A serine at the start of a helix, flanked by an aspartate and a leucine, is the landmark of this site on an acyl carrier protein from Lentzea. In this family, such a serine typically carries the phosphopantetheine arm. The binder is an antibody Fv. Every statement about binding here is inferred from computed structures, and nothing has been measured.

Target sequence: MTEPVHDNEAPALTVVVQQLARVLEIPADQLSPEDRLAYLPNVDSLRLLDAITAVENMSRVKLSEDDLVTARTVAQLAALVESAKTADAKRDRS

Starting design: VH: EVQLVQSGAELKKPGESLKISCKASGYSLSFLNVVWVRQMPGEGLEWMGSIVSYRDFIRYSLSFEGRVTFSVDKSTTTAYLQWSSLKVSDSAIYYCARMEPGGNGGIGLDPWGQGTLVTVSS VL: DIVMTQSPSSLSASVGDRVTITCRASQSIYSRLNWYQQKPGKAPKVLIYATSKLASGIPSRFSGSGSGSHFTLTISSLQPEDFATYYCQEHNNLLLFTFGQGTKVEIK

Predicted complex (target, then binder):
């Protein structure tokens, strides 16, 4: 099984779930895409930002503050990450 | 313990600029995570915005976005609140407060600075 | 976003009285609600974290309860040093902190 470099990263949803589970100290299988970020167990703004920062580092993207404040669910956060990865791939090819 | 010391009282005229400071002191502060809070005379507390310096994250309240600027000097662990053009309605006490993780998903504001009185009059 | 409404805006009470202050959020904030005390000319001081967790050094006569959108602060036996203004504050959304309008507790 071989994938191109930009295709062999884990899906953003997987990375987001893993980092939220790690930072919040909860099992990853207790997180769902439709879960609201503000209502996750053990969550606070600083822990959430720590998880987001880890996701940014692993995905090699930077999410804007304006975008981050719009994400309400796990899936919405993952969508921001995927969008940022796509935008970076386009800039790299230009 | 951590202490927040704010700059002294200011007497200004409308249209003037102003920059006030909030310096954190205490053991081993590598990052400064604070909020700015306004209290108009005889009124309640009003959140102006938040700063998380390690991620360079700044969030402004809708009421203050475009009217004030926050900044941080990480080398001196000092947060700043700045106006480019003061109005009489900016007369208030301005507090900074540190975000304190309370454990188990809580964040409180502790400690608070002593406040900076800003008076803007013709 | 979230509007926090305290009741009452003010109250008069005597030393020894039981005082209850309420705070309502315009939407559910789970348990992300703090309480602060402010005396005239002084900075606010945190009393309670996460709805019901007493901050360090705060007397046990203070207690908090509630969930979702309805919260209370109770002072079981009011003391002379408790005459102050009390604020609730939510932190539900990312780095957004909204205060209630305050409740002034005065000497009767």
């Amino acid at each position: 099984m071989t994938e191109p470099v930009h295709d062999n990263e884990a899906p953003a949803l997987t990375v987001v779930v893993q980092q939220l589970a790690r930072v919040l100290e909860i099992p990853a299988d207790q997180l769902s895409p439709e879960d609201r970020l503000a209502y996750l167990p053990n969550v606070d703004s600083l822990r959430l930002l720590d998880a987001i920062t880890a996701v940014e580092n692993m995905s090699r993207v930077k999410l804007s503050e304006d975008d981050l404040v719009t994400a309400r669910t796990v899936a919405q956060l993952a969508a921001l990450v995927e969008s940022a990865k796509t935008a970076d791939a386009k800039r790299d090819r230009s | 313990e951590v202490q927040l010391v704010q700059s002294g009282a200011e007497l200004k005229k409308p249209g003037e600029s102003l920059k006030i400071s909030c310096k954190a002191s205490g053991y081993s502060l590598s990052f400064l995570n604070v909020v700015w809070v306004r209290q108009m005379p005889g009124e309640g507390l009003e959140w102006m915005g938040s700063i998380v310096s390690y991620r360079d994250f700044i969030r402004y309240s809708l009421s203050f976005e475009g009217r004030v600027t926050f900044s941080v000097d990480k080398s001196t662990t000092t947060a700043y609140l700045q106006w480019s053009s003061l109005k009489v309605s900016d007369s208030a006490i301005y507090y900074c407060a540190r975000m304190e993780p309370g454990g188990n998903g809580g964040i409180g504001l502790d400690p608070w600075g002593q406040g900076t009185l800003v008076t803007v009059s013709s | 976003d979230i509007v926090m409404t305290q009741s009452p805006s003010s109250l008069s009470a005597s030393v020894g009285d039981r005082v209850t202050i309420t705070c309502r959020a315009s939407q559910s904030i789970y348990s992300r609600l703090n309480w602060y005390q402010q005396k005239p000319g002084k900075a606010p001081k945190v009393l309670i974290y996460a709805t019901s967790k007493l901050a360090s050094g705060i007397p046990s006569r203070f207690s908090g309860s509630g969930s979702g959108s309805h919260f209370t602060l109770t002072i079981s036996s009011l003391q002379p040093e408790d005459f102050a203004t009390y604020y609730c504050q939510e932190h539900n959304n990312l780095l957004l902190f909204t205060f209630g309008q305050g409740t002034k507790v005065e000497i009767k």

Binder residues are marked HC (heavy chain) or LC (light chain) and numbered sequentially along each chain, not by an antibody scheme. Unmarked residues, such as that serine, S45, belong to the target. Each mutant is compared with the parent sequence, the best design up to that point.

## LC L95F

LC L95, in CDR-L3, rests against S45 and hydrogen-bonds to it through its backbone. As a result of LC L95F, much of the predicted affinity is lost, and the parent sequence stands. The mutant cannot be placed reliably on the target, so no contacts explain the loss.

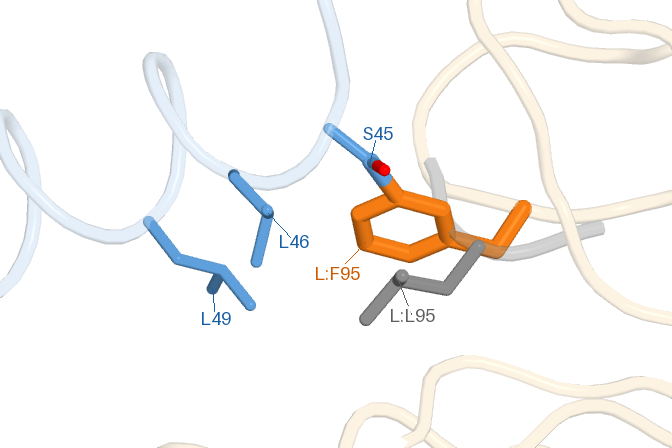
LC L95F beside S45, L46 and L49, with the old side chain in gray, the new one in orange and target residues in blue. The close-ups each come from a single predicted structure, whose polar contacts are dashed; the text goes by what most predictions agree on, which may be fewer bonds.

## LC L95E

The same leucine against S45 becomes glutamate. In the model, LC L95E renders the binder far less sticky, and it is discarded. No dependable pose emerges, though a charge near the greasy L46 and L49 would plausibly be costly to bury.

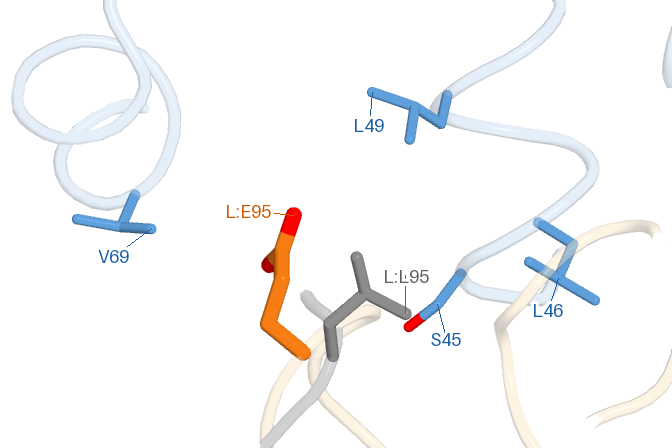
LC L95E laid onto the earlier design's pose, near S45, L46, L49 and V69.

## LC N92M

LC N92, also in CDR-L3, only grazes A38 and Y39. Predicted binding after LC N92M is improved, and this mutant becomes the parent sequence. Methionine settles against both loop residues, probably because a flexible, nonpolar chain suits a methyl group and an aromatic ring better than a short amide does.

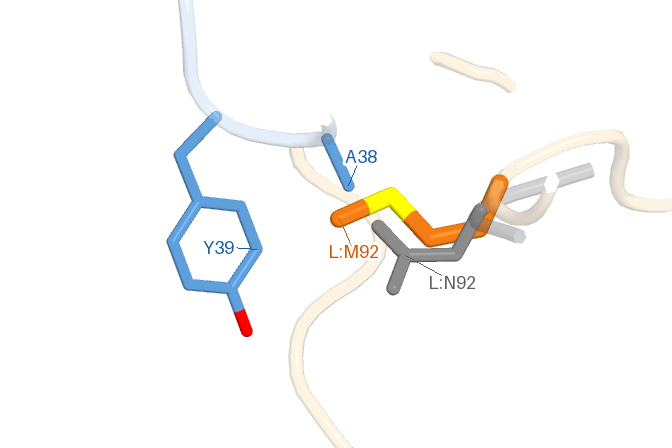
LC N92M with A38 and Y39.

## HC F31D with LC L95F

HC F31, in CDR-H1, has no lasting target contact, while LC L95 still lies on S45. For HC F31D with LC L95F, computed binding is higher, and both are carried forward. The aspartate makes no lasting contact either, but the phenylalanine keeps the backbone bond and covers S45, L46 and L49. HC Y54 gains L49, HC R55 gains T53 and LC Q27 bonds to Y39, while HC M99 slips off L46. Because LC L95F fared badly alone, its effect seems to depend on HC F31D, LC N92M or both; neither new replacement earns sole credit.

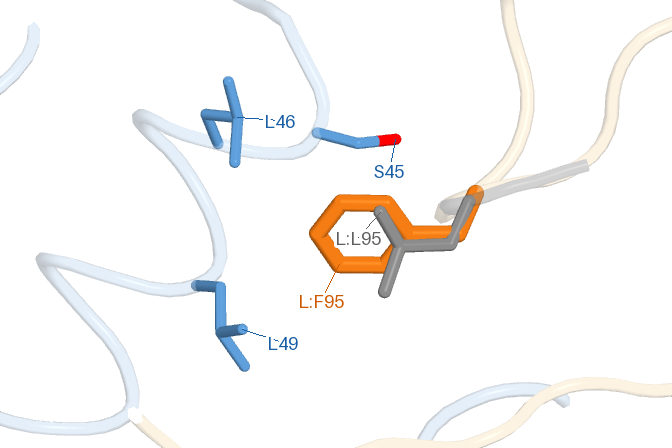
LC L95F with S45, L46 and L49.

## HC R55E with LC S28D

HC R55, in CDR-H2, forms a salt bridge with E56, bonds to the L63 backbone and lies along L49, T53 and the like-charged K62. LC S28, in CDR-L1, brushes Y39. Together, HC R55E and LC S28D are expected to lower affinity sharply, and neither is kept. The pose is uncertain. Repulsion from E56 is a reasonable suspect, but the two replacements cannot be separated.

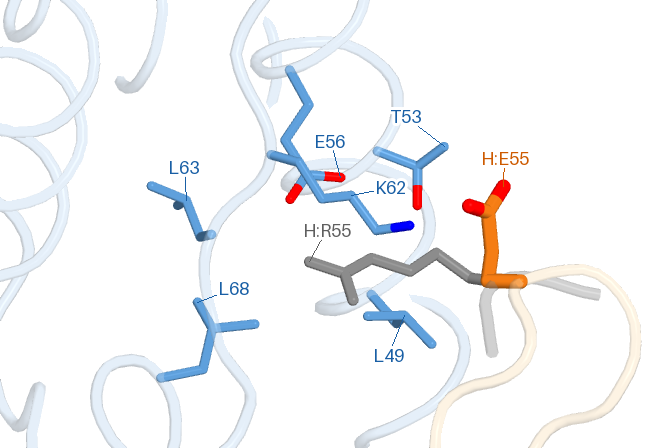
HC R55E laid onto the earlier design's pose, near L49, T53, E56, K62 and L63.

## LC Y30I

LC Y30, in CDR-L1, leans on Y39. As a result of LC Y30I, predicted affinity is gained, giving a new parent sequence. Isoleucine keeps that contact, and HC Y54 acquires a bond to the L46 backbone, while the bonds from LC Q27 to Y39 and from the LC N93 backbone to S45 disappear. A compact side chain may let the loop seat better, although the contacts alone do not explain the gain.

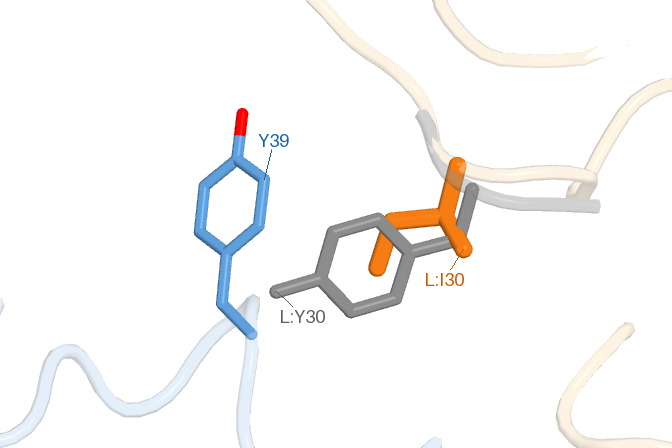
LC Y30I with Y39.

## LC L94I

LC L94, in CDR-L3, nestles among S45, L48 and L68. LC L94I leaves the modelled binder less sticky, so leucine stays. Isoleucine touches V69 instead, and the bonds from HC Y54 to the L46 backbone and from the HC I58 backbone to E65 are lost. Branching close to the backbone probably keeps it from reaching into the same hollow.

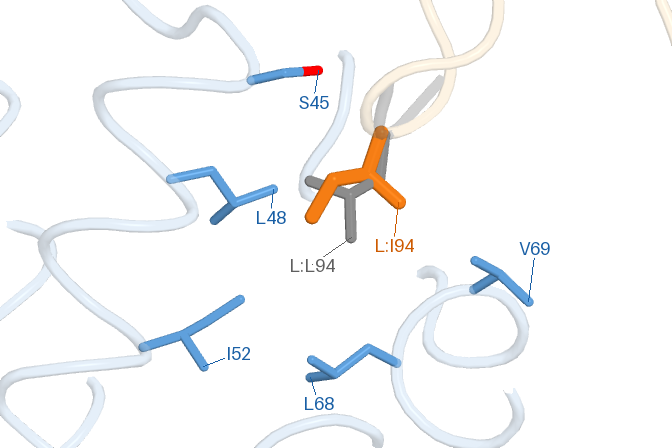
LC L94I among S45, L48, I52, L68 and V69.

## HC F57G with HC I107R

HC F57, in CDR-H2, covers L49, E65 and L68, and HC I107, in CDR-H3, covers D44, S45 and L46. Predicted binding after HC F57G with HC I107R is greatly reduced, and the pair is dropped. No trustworthy complex is obtained. Removing a ring and putting a charge beside L46 could each weaken the nonpolar core.

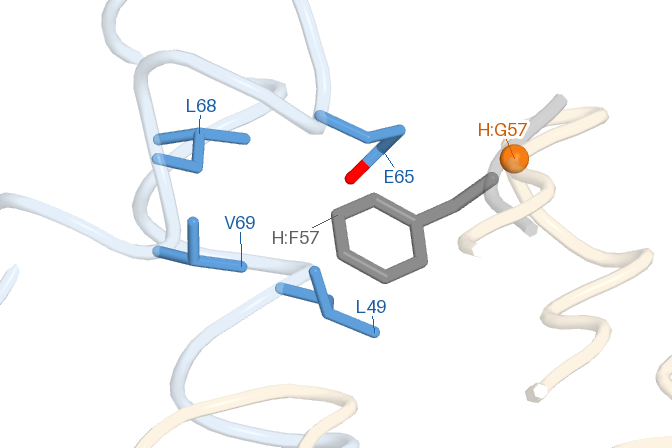
HC F57G near L49, E65, L68 and V69.

## LC L94F

The leucine among S45, L48 and L68 now becomes phenylalanine. For LC L94F, computed binding is about steady, and the parent sequence is retained. The ring keeps those partners and adds L49 and I52, but LC M92 leaves A38 and HC Y54 loses its bond to the L46 backbone. The hollow apparently accepts a larger group, with gains offset elsewhere.

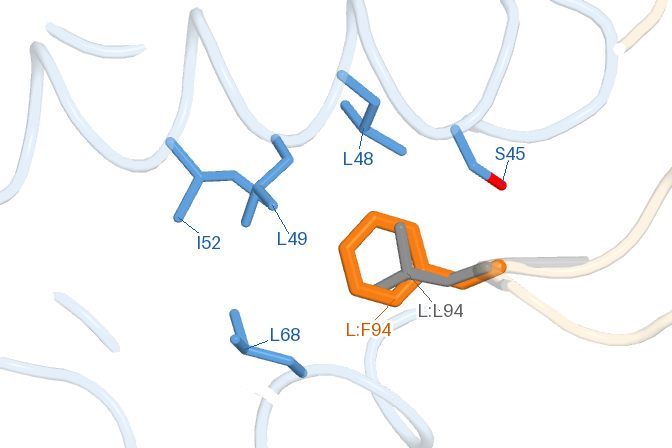
LC L94F among S45, L48, L49, I52 and L68.

## HC P101L

HC P101, in CDR-H3, sits against L46. HC P101L is expected to lower affinity and is not adopted. Leucine merely skims D44, L46 and R47, and hydrogen bonds vanish from HC Y54 to L46, LC S28 to Y39 and LC H91 to S45. Proline's rigidity may hold the loop in a shape on which distant contacts depend.

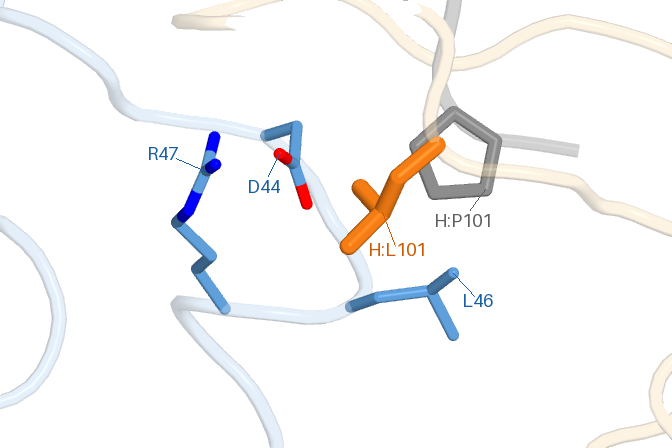
HC P101L with D44, L46 and R47.

## LC R32N with LC F95L

LC R32, in CDR-L1, bonds to the backbone of A38 and L40, and LC F95 spans S45, L46 and L49. As a result of LC R32N with LC F95L, some predicted affinity is lost, so both are set aside. Asparagine holds no steady contact, and leucine retains only S45. HC M99 touches L46, but HC Y54 loses L46 and L49, and LC S28 its bond to Y39. Both new side chains probably fall short of their partners, though their shares of the loss are unknown.

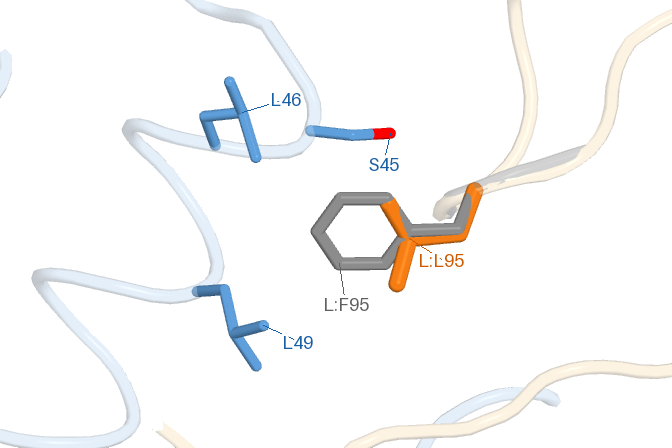
LC F95L with S45, L46 and L49.

## LC H91N

LC H91, in CDR-L3, presses on S45 and hydrogen-bonds to it. LC H91N makes the binder stickier in the prediction and enters the parent sequence. Asparagine keeps the bond without the packing. LC R32 gains V43, while HC I107 leaves S45 and HC Y54 loses its bond to the L46 backbone. A smaller polar partner may satisfy the serine with less crowding.

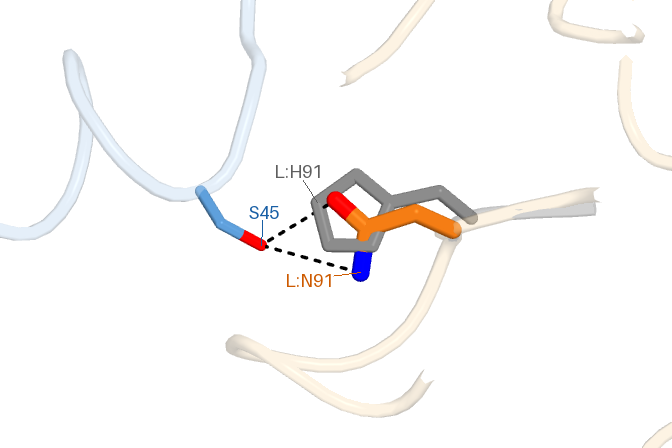
LC H91N with S45.

## HC M99L

In the current parent sequence, HC M99 of CDR-H3 lies against L46. Modelled binding after HC M99L is greatly reduced, and methionine is kept. Leucine hardly reaches L46, and LC N91 loses its bond to S45. Methionine's longer, unbranched chain seems to fit a space that similar greasiness alone cannot fill.

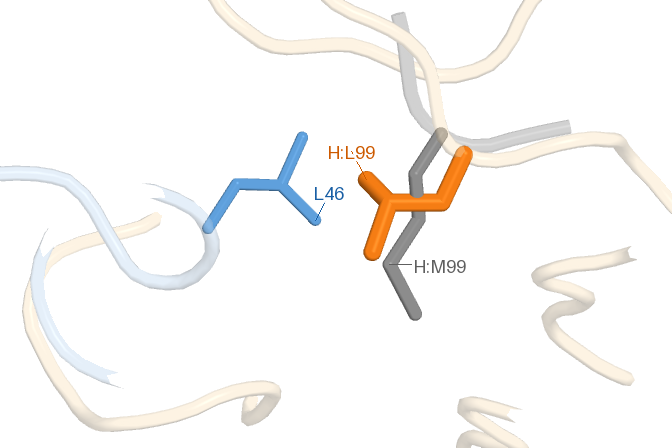
HC M99L with L46.

## HC R55W with LC N91W

HC R55 pairs with E56 and contacts L49, T53, K62 and L63, while LC N91 bonds to S45. For HC R55W with LC N91W, predicted binding is far lower, and the parent sequence is unchanged. There is no credible pose to inspect. Either bulky ring might clash or displace a useful polar interaction.

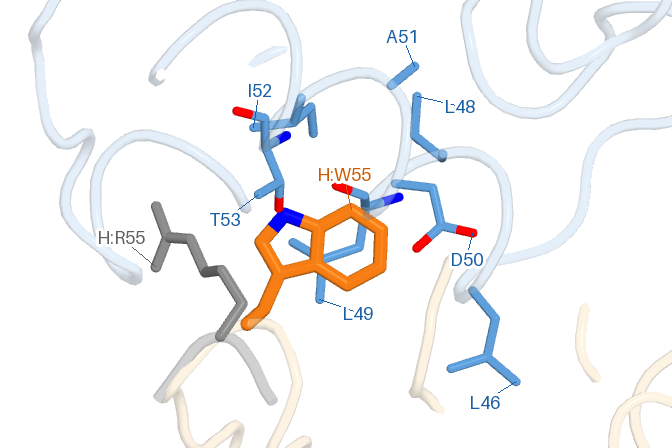
HC R55W laid onto the earlier design's pose, near the target helix from L46 to T53.

## LC N93Q

LC N93, in CDR-L3, is in only glancing contact with S45. LC N93Q is expected to lower affinity and is left out. Glutamine is just as marginal there. HC Y54 gains a bond to the D50 backbone, but bonds from HC I58 to E65, LC S28 to Y39 and LC R32 to L40 are lost. The longer side chain may shift the binder indirectly.

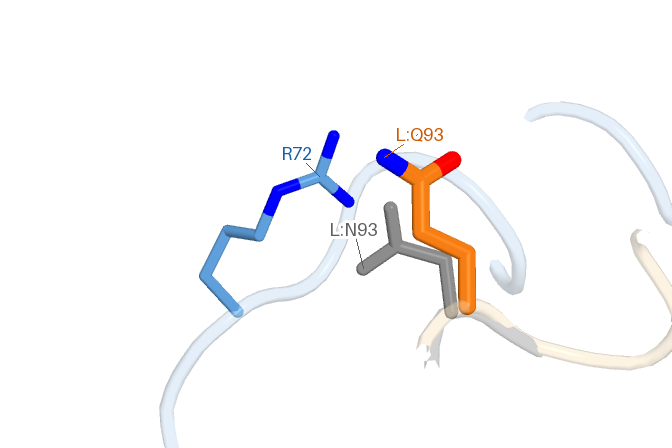
LC N93Q with R72.

## What the target favors

The best design combines HC F31D with LC Y30I, H91N, N92M and L95F. It is predicted to bind far better than the starting design, with a confidently modelled interface.

Final design: VH: EVQLVQSGAELKKPGESLKISCKASGYSLSDLNVVWVRQMPGEGLEWMGSIVSYRDFIRYSLSFEGRVTFSVDKSTTTAYLQWSSLKVSDSAIYYCARMEPGGNGGIGLDPWGQGTLVTVSS VL: DIVMTQSPSSLSASVGDRVTITCRASQSIISRLNWYQQKPGKAPKVLIYATSKLASGIPSRFSGSGSGSHFTLTISSLQPEDFATYYCQENMNLFLFTFGQGTKVEIK

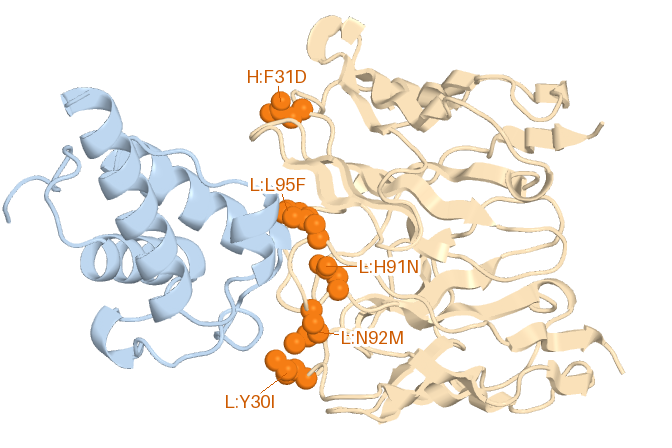
The final complex, with the target in pale blue, the binder in pale orange and side chains that differ from the start as orange spheres.

The predictions favor a small polar partner for S45, LC N91, alongside a backbone bond from LC F95. Around it, L46, L48, L49 and L68 call for well-fitted nonpolar groups: methionine at HC 99, isoleucine at HC 107, leucine or phenylalanine at LC 94, and rings at HC 57 and, in this background, LC 95. Proline at HC 101 and asparagine at LC 93 appear to support the fit indirectly.

At the edges, the favored design covers A38 and Y39 with nonpolar LC M92 and LC I30, reaches the loop backbone with LC R32, and meets D50 and E56 with HC Y54 and HC R55. The predictions argue against charge in the leucine patch, added bulk near the serine's polar partner and loss of the arginines, although most of that evidence comes from paired replacements. They also warn against treating hydrophobic residues as interchangeable, since both LC L94I and HC M99L weaken modelled binding.